Researcher: The target is the bacterial copper chaperone CopZ: MNQEPRKQAFQITGMTCGHCKSAVESAIRATDGVTAAQVDLKAGKAVVEGQFVDKSIMASVEEAGYEAVASN

The starting binder is an antibody Fv: VH: EVQLVESGPGLVQPSQSLSITCTVSGFSGTSLIIHWVRQSPGKGLEWLGVIYSDGDTYYNAAFISRLSITKDNSKSQVFFKMNSLQPNDTAVYYCDRDHKGEPPVSYWGQGTLVTVSA VL: DVLMTQSPLSLPVSLGDQASISCRSSQTIQDPNGTNFLEWYLQKPGQSPKLLIYKASNRFYGVPDRFSGSGSGTDFTLKISRVEAEDLGVYYCFQSLKRPYTFGGGTKLEIK

Structure prediction before any mutation:
Amino acid sequence: MNQEPRKQAFQITGMTCGHCKSAVESAIRATDGVTAAQVDLKAGKAVVEGQFVDKSIMASVEEAGYEAVASN
Amino acid sequence: EVQLVESGPGLVQPSQSLSITCTVSGFSGTSLIIHWVRQSPGKGLEWLGVIYSDGDTYYNAAFISRLSITKDNSKSQVFFKMNSLQPNDTAVYYCDRDHKGEPPVSYWGQGTLVTVSA
Amino acid sequence: DVLMTQSPLSLPVSLGDQASISCRSSQTIQDPNGTNFLEWYLQKPGQSPKLLIYKASNRFYGVPDRFSGSGSGTDFTLKISRVEAEDLGVYYCFQSLKRPYTFGGGTKLEIK
């Protein structure tokens, strides 16, 4: 059964500055299947839309130098 | 200062398994992401795979059937295992702590030469 | 897989010359935000590769300003404005957008 398009939140650890937000957004948007990403620096959260596996988002964020876990 | 040291067997017989330990020192963060790369005369530099902080891995498809990467966070060690070695697997094997953040991080070990006898 | 093609394979120079190394990818390595995930490494004899340039054009910490990177999408260039003896070695481009990540074949910068 094909996975439906989805919207998923992630808690991001390690963002301490404004350009950190931009780096995390870029990494997430580069991940296969992502159509939109919004990062809230103060809340430490990213909201991701598209057709993706959560582990791919977490891997992309870690390769950008941060950590991500799926959250609600 | 972050340092990575590969420790491997040097010489391996054909069809045997290769085990290399990457020991990371000087690292105080929680994110221990480690990539593995080898360098051979025939194929140059090849990216083999990565292990993430949570222990999840991604392997280059060319090696996925015989590659296993694991880690022990309490010892800051990452373990590389590759099965069924052949002479064309002779290479220098590197571990590297690398990410493309702002600023990027790039720490490579010195590499360890693995020779598979003919 | 993304194929990375470097040219030339060998680049003989005199000290003080300008050097230019090309790297081309078989598919775009620019992400939707316009970021080019292209790195340049220098490997000196007996050493591991050392990062010089990241995201196509940014010099890594400690890299002299005679090194400059440019290009976008599939076509990238590393330039050295005045080659010094410490610059000799093999230069590799590397794409870090799509797994498996891939290296170019190398360009050996050597004395004429």

Which surface are we discussing?

Modeller: A mostly helical patch of CopZ: Ser22, Ala23, Ser26, Lys55, Ser56, Met58, Ala59, Glu62, Glu63 and Ala64, plus Val53 and Gly65 in loops. Antibody residues carry H: or L: for heavy or light chain and are numbered sequentially along each; unprefixed residues are the target's. All structures and binding effects here are computed and would need checking by experiment. Each variant is compared with the parent, the best design up to that point.

Researcher: Take H:Tyr52→Gln in CDR-H2 with L:Tyr101→His in CDR-L3. The starting antibody has no reliable placement, so their contacts are unknown. I claim this variant is predicted to bind better. Agree or disagree?

Modeller: Disagree; it is predicted to bind worse. Its placement is also uncertain, so contacts cannot explain why.

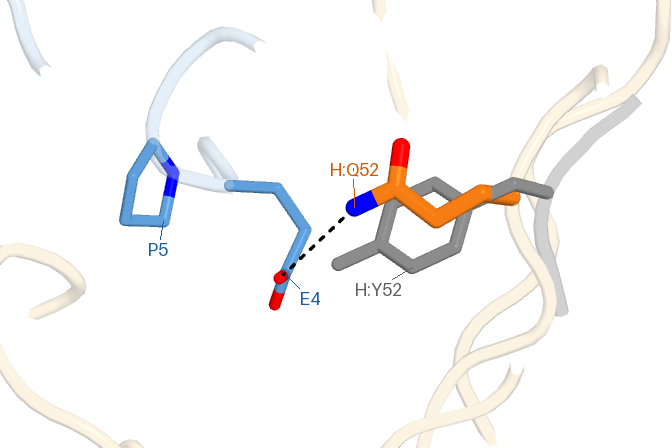
H:Tyr52→Gln near Glu4 and Pro5, the old binder laid onto the new pose, with the old side chain gray, the new orange and the target blue. These views use one predicted model apiece and draw its polar contacts as dashes; only those that persist from model to model count as bonds in the text.

Researcher: Is predicted binding enhanced by L:Asn33→Asp in CDR-L1 with L:Arg99→Trp in CDR-L3? Their original partners are also unknown.

Modeller: No, diminished. The pair makes the light chain more negative, but without a dependable pose I cannot assign a cause. The starting design stays.

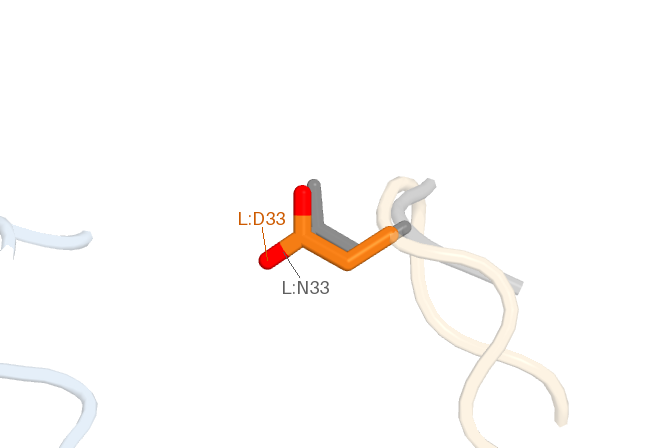
L:Asn33→Asp, the old binder laid onto the new pose, with no target residue close enough to draw.

Researcher: Tag the prediction for H:Asp56→Phe, in CDR-H2 and again without known contacts: better, worse or tie?

Modeller: Better, and it becomes the parent. A credible pose emerges, with the ring against Lys55, Ser56 and Ala59. Alanine and the hydrocarbon stem of lysine probably suit an aromatic ring, and removing a negative charge may help near the target's glutamates.

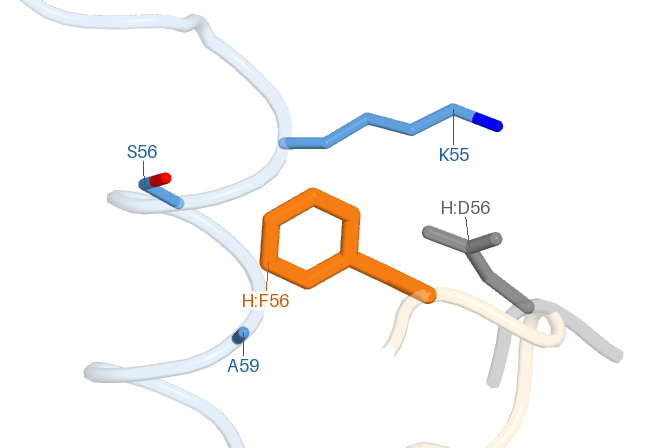
H:Asp56→Phe with Lys55, Ser56 and Ala59.

Researcher: In CDR-H3, H:Asp98 has no lasting target contact, while H:His99 rests against Glu63 and Gly65. Any predicted binding penalty from H:Asp98→Tyr with H:His99→Asn?

Modeller: None; it's a bonus, and both carry forward. H:Tyr98 has no consistent partner either, H:Asn99 keeps only Glu63, and H:Thr30 gains a hydrogen bond to Glu67. The loop may sit better, or shedding another acid may help, but neither mutation can be credited separately.

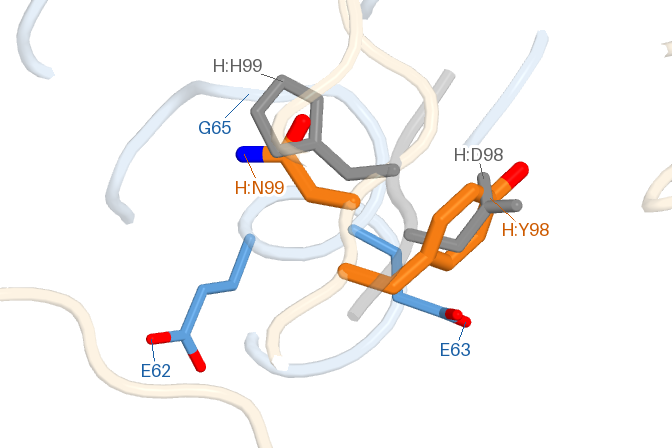
H:Asp98→Tyr and H:His99→Asn with Glu62, Glu63 and Gly65.

Researcher: H:Ser31, in CDR-H1, touches and hydrogen-bonds to Glu62. My claim is that H:Ser31→Glu improves predicted binding. Do you agree?

Modeller: I disagree; the prediction is worse. The glutamate finds no stable partner, and both the H:Thr30 bond to Glu67 and the L:Arg99 salt bridge to Glu63 disappear. Repulsion from the acidic patch is a likely cause.

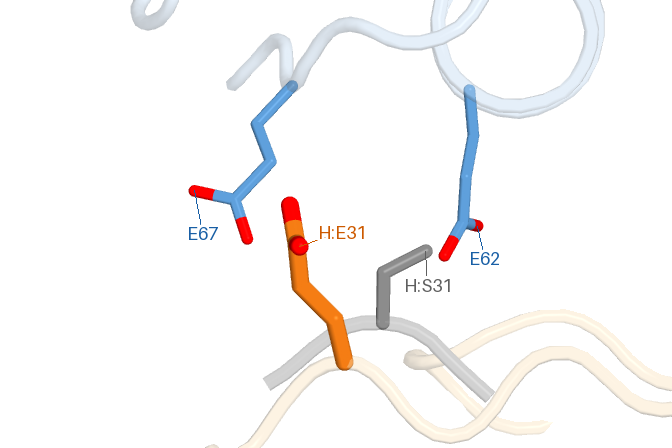
H:Ser31→Glu with Glu62 and Glu67.

Researcher: H:Ser53 in CDR-H2 hydrogen-bonds to Glu62 through backbone and side chain, and L:Asp31 in CDR-L1 bonds to Ser26. Do H:Ser53→Arg and L:Asp31→Tyr together enhance modelled binding?

Modeller: No, it is greatly diminished. The arginine lies against Glu62 and forms a salt bridge with Glu67, the tyrosine meets Ser26 and Ala30, and H:Lys100 gains a salt bridge to Glu63. But the original hydrogen bonds go, as do those from H:Thr30 and H:Ser31. I infer that the new charge pairs cannot replace a close polar fit, though either mutation could be responsible.

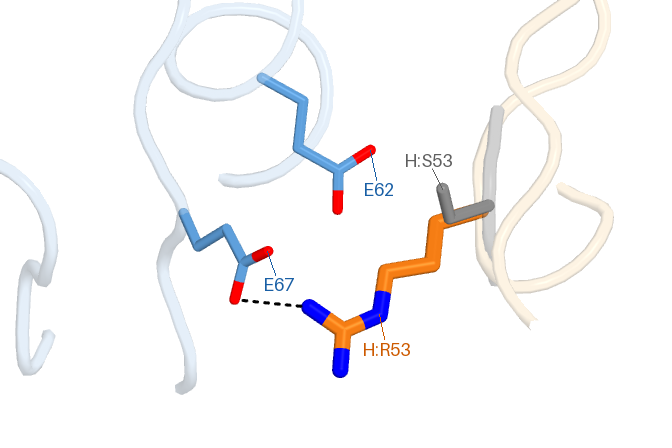
H:Ser53→Arg with Glu62 and Glu67.

Researcher: L:Asn33 hydrogen-bonds to the Ser22 backbone, and L:Tyr101 both leans on Glu63 and bonds to it. Is L:Asn33→Asp with L:Tyr101→Lys predicted better, worse or tied?

Modeller: Worse. The aspartate switches to Ser26, and the lysine forms a salt bridge with Glu63. Aspartate lacks asparagine's hydrogen-bond donor and lysine lacks tyrosine's flat ring; either loss might matter.

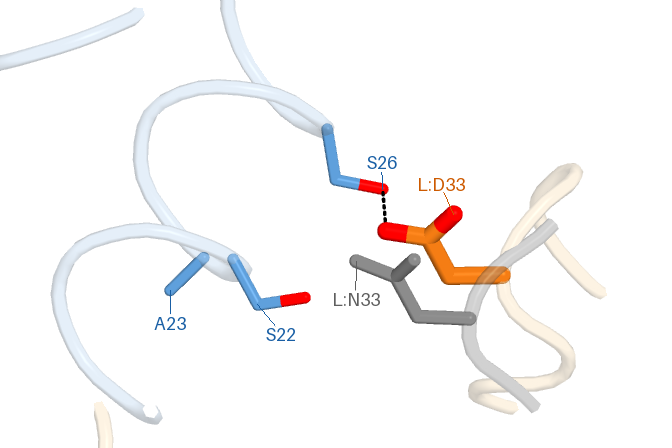
L:Asn33→Asp with Ser22, Ala23 and Ser26.

Researcher: H:Ile33, in CDR-H1, sits against Glu62 and Glu63. Does H:Ile33→Lys carry a predicted penalty?

Modeller: Yes, a penalty. Lysine keeps those contacts and adds a salt bridge to Glu63, and L:Asn33 gains a bond to Ser22. However, H:Asn99 and L:Arg99 lose Glu63, and H:Thr30 loses Glu67. The long, charged side chain seems to displace existing partners.

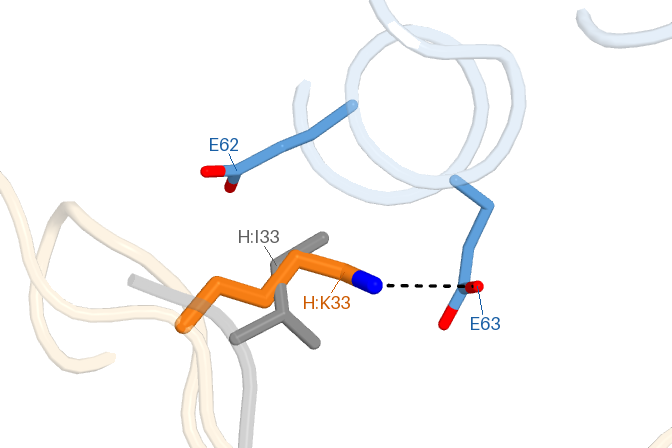
H:Ile33→Lys with Glu62 and Glu63.

Researcher: Now H:Ile33→Gly, at that same spot, with L:Arg99→Ser, replacing the salt-bridge partner of Glu63. I claim it beats the parent in prediction. Agree?

Modeller: No, it is expected to bind worse. Glycine makes a backbone hydrogen bond to Glu62, and H:Asp54 gains one to Lys55, but the serine has no lasting contact. Giving up the isoleucine's packing and the arginine together may cost too much.

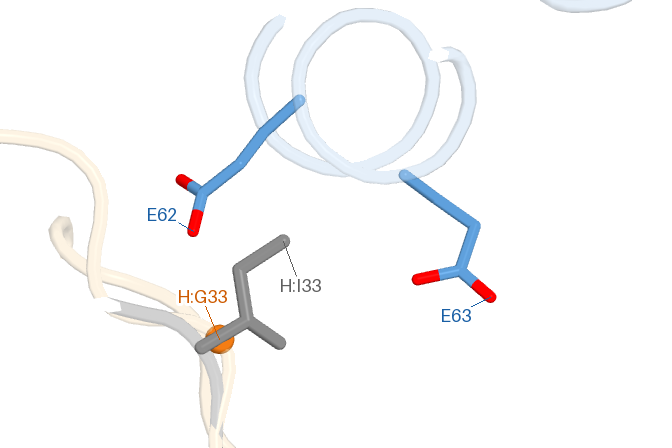
H:Ile33→Gly with Glu62 and Glu63.

Researcher: H:Thr30 in CDR-H1 hydrogen-bonds to Glu67. H:Lys100 in CDR-H3 lies against Glu63 and bonds to it backbone to backbone. Is computed binding enhanced by H:Thr30→Val with H:Lys100→Leu?

Modeller: No, diminished. Valine only grazes Glu67, and leucine keeps the backbone bond without the packing, although H:Asp54 gains a salt bridge to Lys55. Removing a hydroxyl and a positive charge beside glutamates plausibly hurts, in unknown proportions.

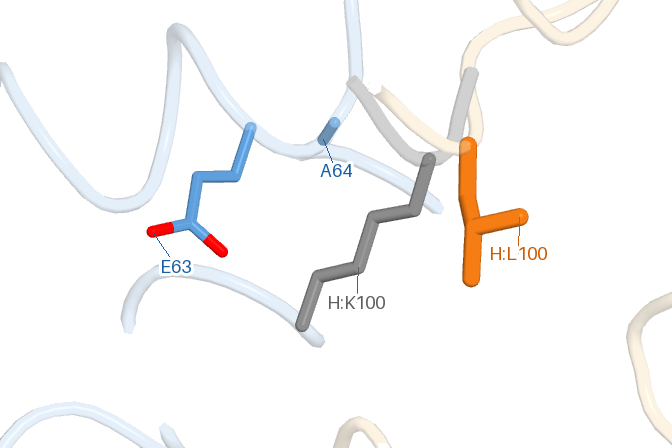
H:Lys100→Leu with Glu63 and Ala64.

Researcher: How would you tag the prediction for L:Asp31→Val, at the residue that hydrogen-bonds to Ser26?

Modeller: A tie, roughly, so the parent stays. Valine rests against Ser26 instead. That hydrogen bond appears replaceable by modest nonpolar contact.

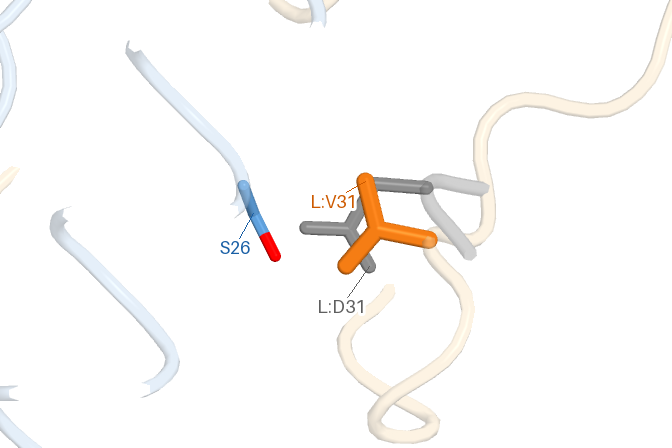
L:Asp31→Val with Ser26.

Researcher: H:Ile33 still touches Glu62 and Glu63, and L:Tyr101 still holds Glu63. Any predicted penalty from H:Ile33→Asp with L:Tyr101→Gln?

Modeller: Yes, a large one, and the antibody no longer docks convincingly. Placing an acid beside those glutamates while removing the ring is a plausible cause, but there are no trustworthy new contacts to inspect.

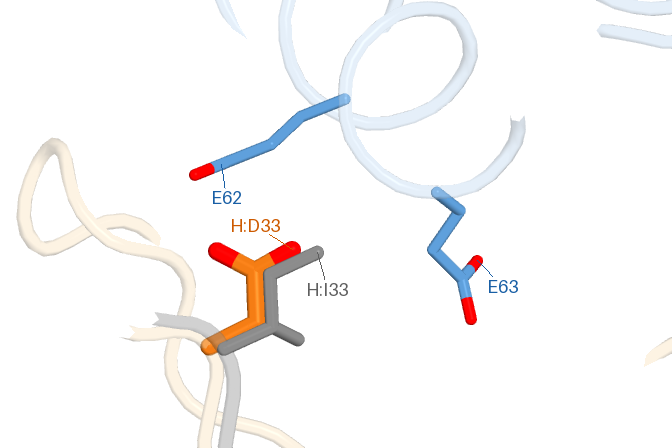
H:Ile33→Asp with Glu62 and Glu63, the variant laid onto the earlier design's pose.

Researcher: Consider H:Ile33→Gly, facing those glutamates, with H:Asp54→Glu in CDR-H2, where the aspartate touches Lys55. I claim better predicted binding. Agree or disagree?

Modeller: Agree, and this is the new parent. Glycine again makes its backbone bond to Glu62, while H:Glu54 makes one to Lys55 and rests against Lys55 and Met58. H:Ser31 loses its bond to Glu62. The longer glutamate probably adds useful packing. Since glycine also appears in a losing pair, its companion mutation evidently matters, and its own contribution is unresolved.

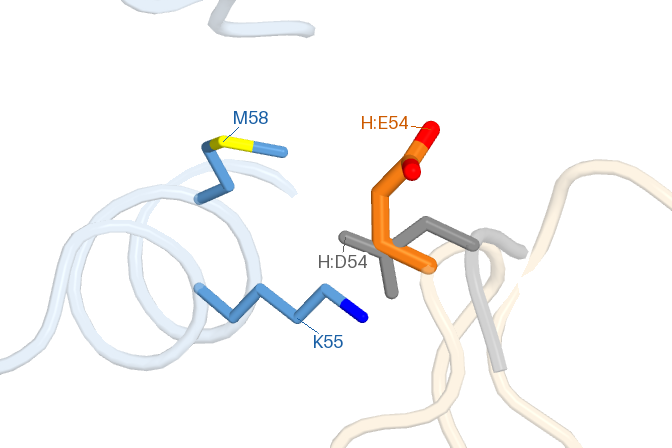
H:Asp54→Glu with Lys55 and Met58.

Researcher: H:Asn99 lies against Glu63. Does H:Asn99→Arg enhance predicted binding?

Modeller: No, it falls sharply. Arginine reaches Gly65 and forms a salt bridge with Glu67, and the pose shifts. That breaks the backbone-mediated bonds of H:Glu54 to Lys55, H:Lys100 to Glu63 and L:Asn33 to Ser22. The long side chain appears to gain its partner at the expense of the wider fit.

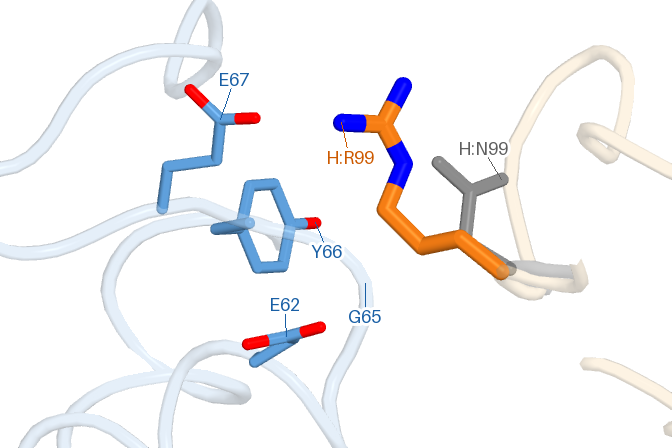
H:Asn99→Arg with Glu62, Gly65, Tyr66 and Glu67, the old binder laid onto the new pose.

Researcher: H:Leu32, in CDR-H1, only brushes Glu62. Is H:Leu32→Ser better, worse or a tie in prediction?

Modeller: Better, so it is kept. Serine makes a backbone hydrogen bond to Glu62, and H:Asn99 gains contact with Gly65. The smaller residue probably lets the loop settle closer. The L:Arg99 salt bridge to Glu63 disappears, so that bridge looks dispensable here.

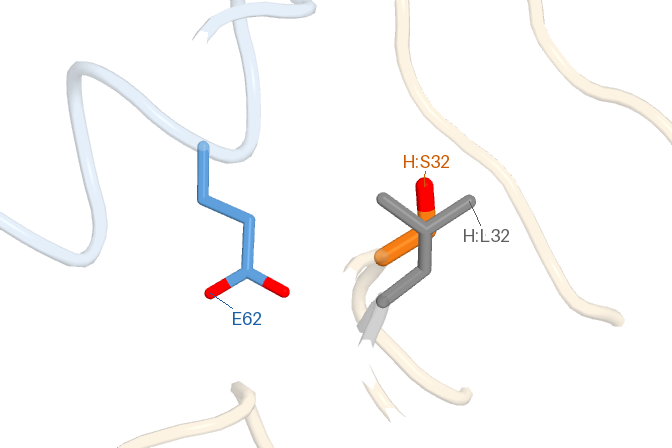
H:Leu32→Ser with Glu62.

Researcher: Which design is best overall?

Modeller: That last variant, carrying H:Leu32→Ser, H:Ile33→Gly, H:Asp54→Glu, H:Asp56→Phe, H:Asp98→Tyr and H:His99→Asn. It is predicted to bind far better than the start, with a confidently modelled interface.

Its sequence is: VH: EVQLVESGPGLVQPSQSLSITCTVSGFSGTSSGIHWVRQSPGKGLEWLGVIYSEGFTYYNAAFISRLSITKDNSKSQVFFKMNSLQPNDTAVYYCDRYNKGEPPVSYWGQGTLVTVSA VL: DVLMTQSPLSLPVSLGDQASISCRSSQTIQDPNGTNFLEWYLQKPGQSPKLLIYKASNRFYGVPDRFSGSGSGTDFTLKISRVEAEDLGVYYCFQSLKRPYTFGGGTKLEIK

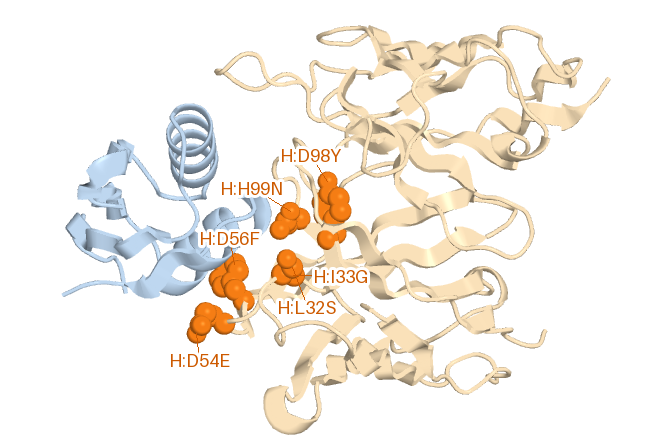
The whole final complex, with the target pale blue, the binder pale orange and side chains that differ from the start as orange spheres.

Researcher: What does CopZ want from a binder?

Modeller: The predictions favor close hydrogen bonding around Glu62 and Glu63. Small residues serve Glu62: H:Ser32, H:Gly33 and H:Ser53 all make backbone bonds to it. Glu63 takes hydrogen bonds from H:His35, H:Tyr52, L:Tyr101 and the H:Lys100 backbone, with both tyrosines and a compact H:Asn99 against it.

Along Lys55 to Ala59, they favor side chains with packing surface, the aromatic H:Phe56 and the longer H:Glu54. At the other helix, L:Asn33 donates a bond to the Ser22 backbone, while L:31 accepts aspartate or valine beside Ser26.

They disfavor acids facing the glutamates, as at H:31 and probably H:33, and every variant replacing H:Tyr52 or L:Tyr101 fares worse, though always with a second mutation. Nor do they reward simply adding positive charge: lysine or arginine at H:33, H:53, H:99 or L:101 forms a salt bridge each time, yet each of those variants is predicted to bind worse.